The target was an HPr domain-containing protein from unclassified Nitrospinota, possibly a single domain of it: METIAVIIKDELGLHAKPAFRLAQLANSFKSELLIENNERKVNGKSVLEILTLSANKGSEIKLVITGEDEKNAADGLKKLLNDSLGEGNGK

The starting binder was a nanobody (VHH), numbered sequentially along its chain: QVQLVESGGGSVQAGGSLRLSCAASGNISSIRSMGWFRQGPGKEREGVASIDTSDGSTYYTDSVKGRFTISQDNAKNTIYLQMNSLKPEDTAMYFCAGSRIALPGYFFEELVDYWGRGTQVTVSS

Computed backbone of the complex, before any changes:
């Protein structure tokens, strides 16, 4: 089981575009992904569920990755989130 | 340090073929995926084909399936893109890309760690 914590820096929060990219990448791996925001837990492979988090700028989200490729999945998801949500990369 | 050097680009008439090569050098043991991106005139850069360097699994974007073939040699230092039945729409700068993450499917640009300089492919009607 791998766990990642990310603080959302995007002005629009975890909106439709980064949510879609996140789910798309998560679906490429065999591992399951749960995304937690406070007491809410959603399936990280579902764009619609991710959007229900309503995670705004400054929110800390926790990714819980479980499966045979969990380390590889965690590395990829962390890199995507830093580029899309955490580093202000101008997506 | 990893360096990627493309070759094999050029001009060809529609229906023709070209073979691109990408030679990797340096600390290549860190590379888990390699692939090709392309950027056409006025377009965003898009993934074309990728290969998992450990198990040889391949992925192709829909517009090139059946026409393009990605492959690697046994030493895993070089990948190739065989481009057949070329169309004017395939005109683009083609970039070799490498990642430290093993990707079994679509090669996300956000996950690229190493880029080549690119080689131009021009397909005339």
């Amino acid at each position: 089981m791998e766990t990642i914590a990310v603080i959302i820096k995007d002005e629009l929060g975890l909106h439709a575009k980064p949510a879609f990219r996140l789910a798309q990448l998560a679906n490429s791996f065999k591992s399951e992904l749960l995304i937690e925001n406070n007491e809410r837990k959603v399936n990280g492979k579902s764009v619609l569920e991710i959007l229900t988090l309503s995670a705004n700028k400054g929110s800390e989200i926790k990714l819980v990755i479980t499966g045979e490729d969990e380390k590889n999945a965690a590395d990829g998801l962390k890199k995507l989130l830093n580029d899309s949500l955490g580093e202000g990369n101008g997506k | 340090q990893v360096q990627l050097v493309e070759s094999g680009g050029g001009s060809v008439q529609a229906g023709g073929s070209l073979r691109l090569s990408c030679a990797a050098s340096g600390n290549i043991s860190s590379i888990r995926s390699m692939g090709w991106f392309r950027q056409g005139p006025g377009k965003e850069r898009e993934g074309v084909a990728s290969i998992d360097t450990s198990d040889g699994s391949t992925y192709y974007t829909d517009s090139v399936k059946g026409r393009f073939t990605i492959s690697q040699d046994n030493a895993k230092n070089t990948i190739y893109l065989q481009m057949n039945s070329l169309k004017p729409e395939d005109t683009a700068m083609y970039f070799c890309a490498g990642s430290r993450i093993a990707l079994p499917g679509y090669f996300f640009e956000e996950l690229v760690d190493y880029w080549g300089r690119g080689t131009q492919v021009t397909v005339s009607s």

All structures and binding effects described here were computed, not measured.

## Design 1: P104E

The predicted outcome of P104E was a large loss of binding. In the starting binder, our first reference, Pro104 of the CDR3 loop rested against the target's Ser28 and Phe29. With glutamate, no reliable bound structure emerged. A negative charge may have been unwelcome beside these uncharged residues, but there were no new contacts to inspect. Proline stayed.

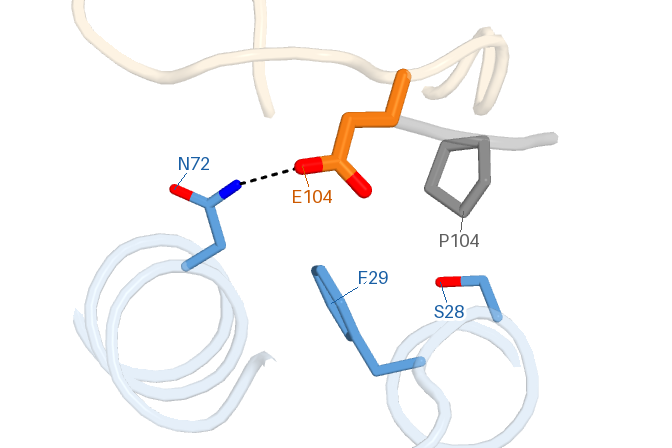
P104E beside target Ser28, Phe29 and Asn72, with the old side chain gray, the new one orange and target residues blue. Only one of the repeated predictions is pictured each time, with dashes for its possible hydrogen bonds; only those that persist from model to model count as bonds in the text.

## Design 2: D52R

For D52R, the call was that predicted binding went up. This CDR2 replacement reversed a charge, yet neither aspartate nor arginine made a steady contact with the target, so the contacts did not explain the gain. This design became the reference.

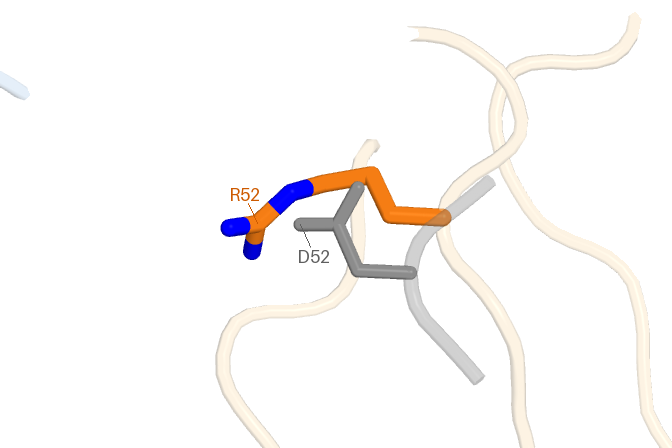
D52R, with no target residue near enough to draw.

## Design 3: L111V

The L111V change seemed to hurt modelled binding badly. Leu111 in CDR3 had lain against the target's helical residues Leu25, Gly76 and Lys79. Valine, one carbon shorter, kept the last two but lost Leu25, suggesting that leucine's reach to this hydrophobic partner mattered. Leucine was retained.

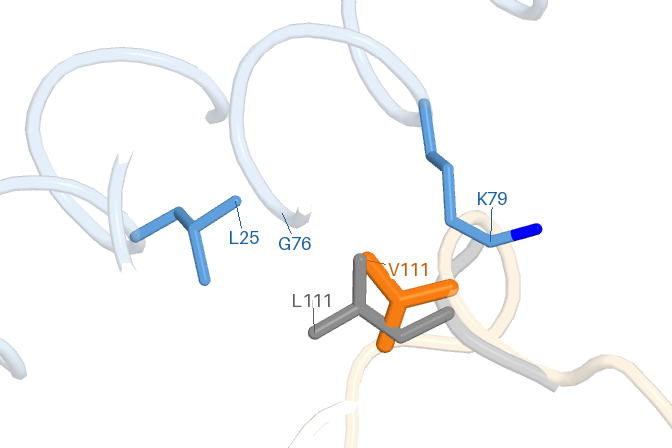
L111V with target Leu25, Gly76 and Lys79.

## Design 4: E110D

The computed outcome of E110D was a loss of binding. Glu110 in CDR3 had formed a salt bridge with the target's Arg21 and touched Leu80 and the like-charged Asp83. Aspartate kept the bridge and Leu80 and no longer met Asp83, which might have looked favorable. However, the binder's Phe108 traded its contact with Arg21 for one with Ser28. The shorter acid may have disturbed the neighboring packing, and Glu110 stayed.

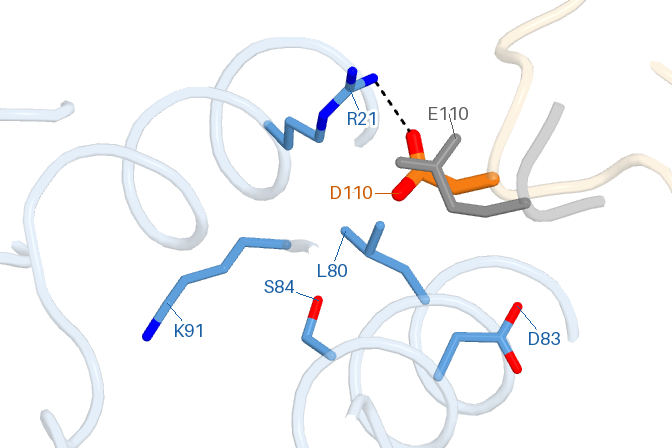
E110D with target Arg21, Leu80, Asp83, Ser84 and Lys91.

## Design 5: P104Q

The prediction for P104Q was that binding rose. Proline's packing on the target's Ser28 and Phe29 gave way to a hydrogen bond between the backbones of Gln104 and Ser28. The binder's Ile101 also gained contacts with Phe29 and Lys79, while its Leu111 lost Gly76.

Proline lacks a backbone NH and restricts the chain, so replacing it plausibly let the loop settle differently. Glutamate offered the same freedom in design 1, which suggested that its charge had been the problem. This design became the reference.

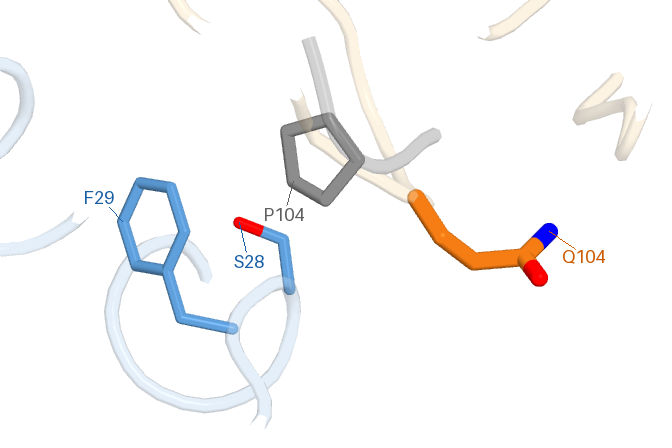
P104Q with target Ser28 and Phe29.

## Design 6: L103F

The L103F change appeared to help predicted binding. Leu103 in CDR3 had only grazed the target's Ser28 and Phe29, whereas phenylalanine packed against Phe29, a loop residue. A broad aromatic ring probably made a better partner for the target's own ring. The replacement was carried forward in the new reference.

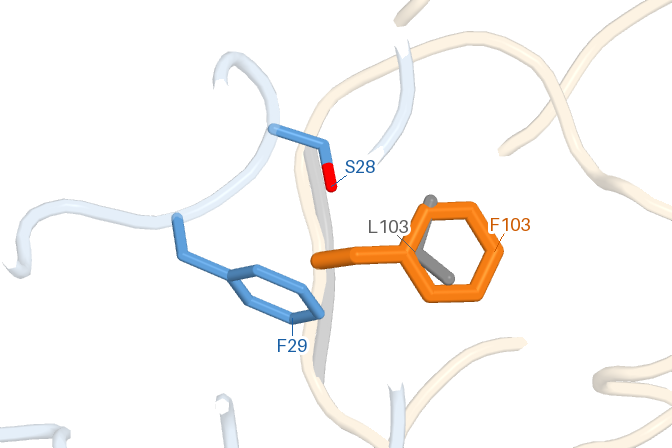
L103F with target Ser28 and Phe29.

## Design 7: F103Y

The modelled outcome of F103Y was a steep loss of binding. Tyrosine kept the contact with the target's Phe29 and added Leu25 and Ser28, but the binder's Gln104 lost its backbone hydrogen bond to Ser28. Accommodating the extra hydroxyl may have shifted the loop. Touching more residues was no advantage here, and Phe103 stayed.

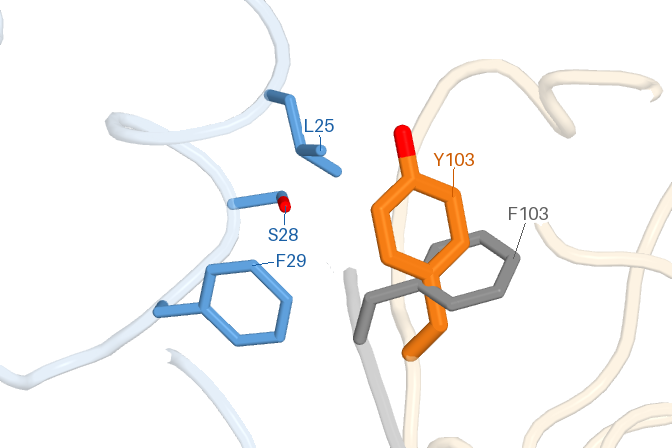
F103Y with target Leu25, Ser28 and Phe29.

## Design 8: D113E

For D113E, the call was that predicted binding stayed flat. Asp113 in CDR3 had formed a salt bridge with the target's Lys79, which the longer glutamate only brushed. Either the bridge contributed little, as is common for ion pairs exposed to water, or a nearby negative charge was enough. The reference kept aspartate.

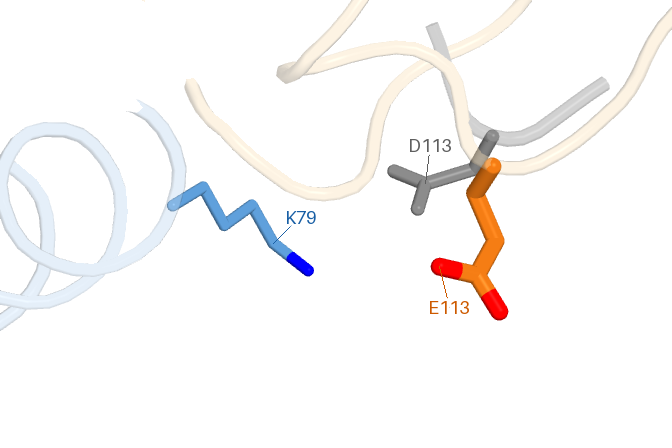
D113E with target Lys79.

## Design 9: F103A

The F103A change seemed to hurt computed binding severely. Alanine still touched the target's Phe29, and the binder's Arg100 gained a backbone hydrogen bond to Asn72. A methyl group covers far less surface than a ring, however, which likely outweighed the added bond. The replacement was dropped.

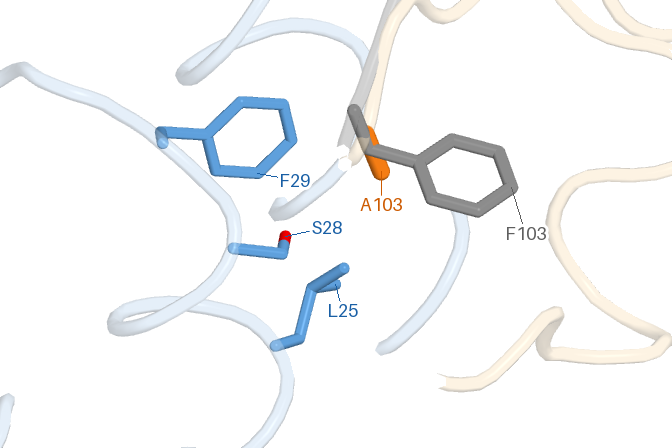
F103A with target Leu25, Ser28 and Phe29.

## Design 10: Q104H

The predicted outcome of Q104H was no real change in binding. Histidine made the same backbone-to-backbone hydrogen bond with the target's Ser28 as glutamine. That two different, largely neutral side chains served alike supported the idea that this position worked through its main chain. Gln104 remained.

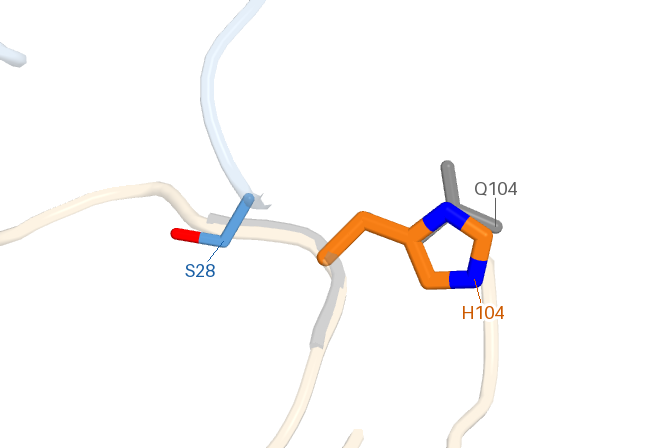
Q104H with target Ser28.

## Design 11: R52L

The call on R52L was that modelled binding held level. In the current reference, Arg52 just skimmed the target's Ser28, and leucine made no steady contact. A positive charge therefore seemed unnecessary, and the gain in design 2 may have come from removing aspartate. Arginine was kept.

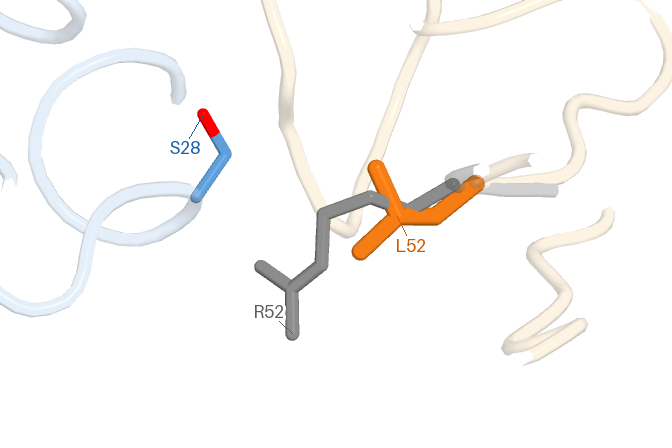
R52L with target Ser28.

## Design 12: R32S

The R32S change appeared to do essentially nothing to predicted binding. Arg32 in CDR1 had made a hydrogen bond to the target's Asn72, while the much shorter serine had no lasting contact. The bond was apparently dispensable, perhaps because water could take its place. The reference was unchanged.

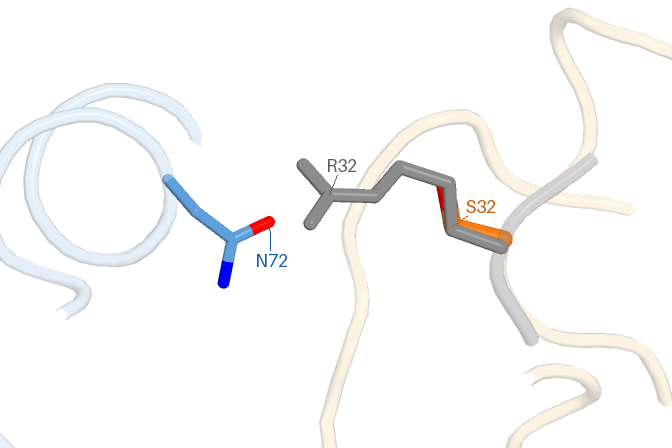
R32S with target Asn72.

## Design 13: F108V

The computed outcome of F108V was a large loss of binding. Phe108 in CDR3 had spanned the target's helical residues Arg21, Gln24, Leu25 and Leu80, and valine reached only Gln24 and Leu25. Elsewhere in the binder, Ile101 exchanged Gly76 for Asn72, and Tyr106 met Gln24. These adjustments apparently could not make up for a ring that covered both leucines and touched the arginine. Phe108 stayed.

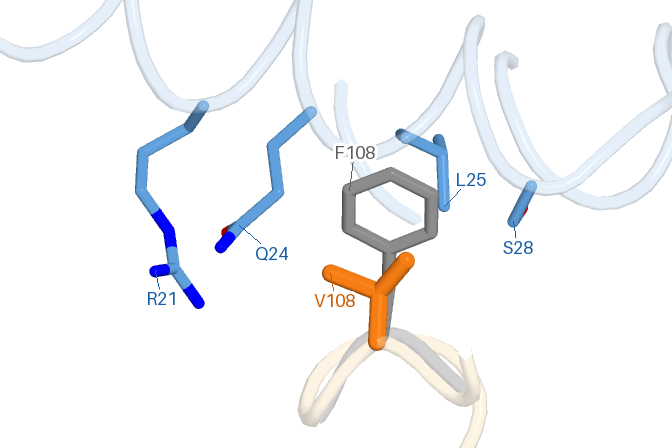
F108V with target Arg21, Gln24, Leu25 and Ser28, the old binder overlaid on the new pose.

## Design 14: F103N

For F103N, the prediction was that binding fell sharply. Asparagine kept contact with the target's Phe29 and both touched and hydrogen-bonded to Ser28, while the binder's Phe108 lost Leu80. As with alanine, a new hydrogen bond seemed poor compensation for the large nonpolar ring. The reference kept Phe103.

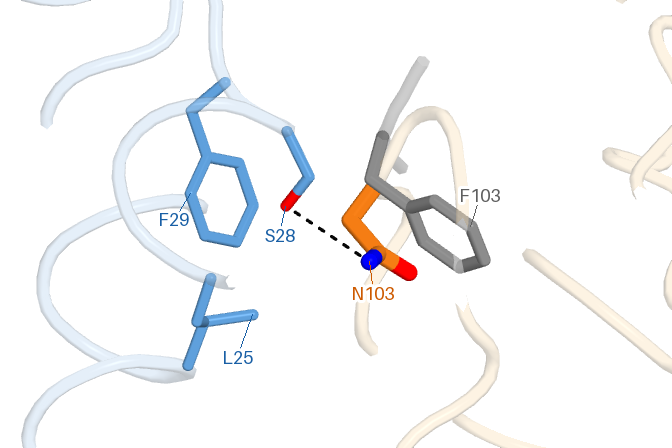
F103N with target Leu25, Ser28 and Phe29.

## Design 15: A102Y

The A102Y change seemed to hurt modelled binding greatly. Ala102 in CDR3 had made a backbone hydrogen bond to the target's Asn72, and tyrosine preserved it, so the contacts left the loss unexplained. The loop may simply have had little room for a bulky side chain. Alanine was retained.

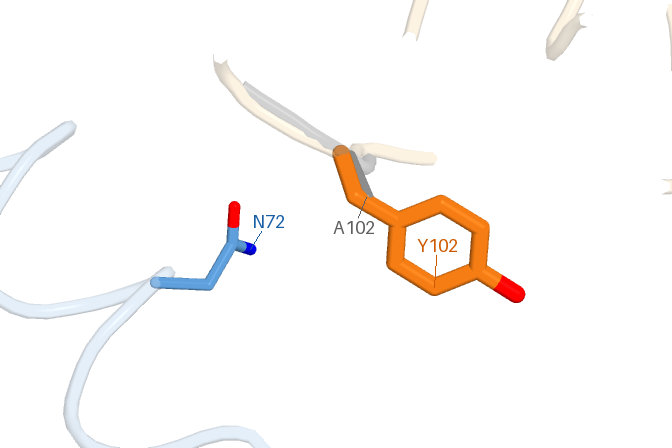
A102Y with target Asn72.

## Design 16: F103P

The predicted outcome of F103P was a heavy loss of binding. The contacts resembled those with alanine: proline still met the target's Phe29, and the binder's Arg100 gained a backbone hydrogen bond to Asn72. Proline's small ring probably offered too little surface, and it may also have constrained the loop. It was not adopted.

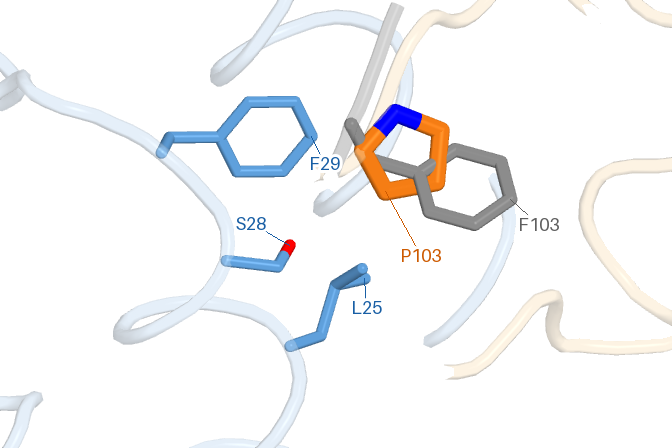
F103P with target Leu25, Ser28 and Phe29.

## Design 17: L111F

The call for L111F was that predicted binding went far down. Leu111 had packed against the target's Leu25 and Lys79, but phenylalanine yielded no dependable bound structure. Together with the valine result, this suggested a site that needed leucine's length but could not take a bulkier ring. Leucine stayed.

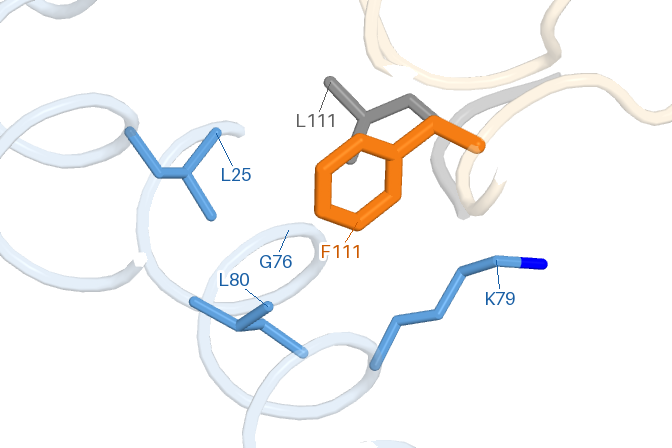
L111F with target Leu25, Gly76, Lys79 and Leu80.

## The final binder

Design 6, carrying D52R, L103F and P104Q, was the best overall. It was predicted to bind far better than the starting binder, and its interface was modelled with confidence.

Its sequence was: QVQLVESGGGSVQAGGSLRLSCAASGNISSIRSMGWFRQGPGKEREGVASIRTSDGSTYYTDSVKGRFTISQDNAKNTIYLQMNSLKPEDTAMYFCAGSRIAFQGYFFEELVDYWGRGTQVTVSS

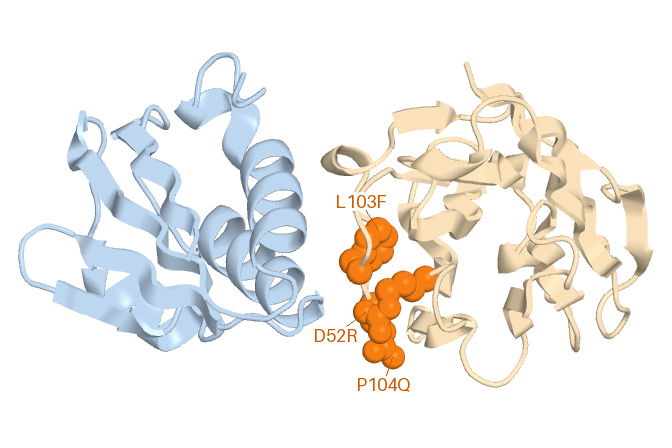
The final complex, with the target pale blue, the binder pale orange and side chains differing from the start as orange spheres.

## What this target wants

The predictions favored an interface carried by CDR3, with closely fitted nonpolar side chains. Phe103 paired with the target's Phe29, Phe108 covered Arg21, Gln24, Leu25 and Leu80, and Leu111 met Leu25 and Lys79. The binder's Ile101 lay against Phe29, Asp75, Gly76 and Lys79, although it was never varied.

Around that core, they favored small alanine at binder position 102, with its backbone bond to the target's Asn72, and glutamine or histidine at 104, with a backbone bond to Ser28. Glutamate was preferred to aspartate at 110, opposite Arg21. The binder was more forgiving at 32 (arginine or serine), 52 (arginine or leucine) and 113 (either acid).

The choices to avoid, by these predictions, were small or polar residues and even tyrosine at 103, valine at 108, valine or phenylalanine at 111, tyrosine at 102, glutamate or a return to proline at 104, and aspartate at 52. Extra contacts and hydrogen bonds did not rescue designs that gave up a well-fitted phenylalanine.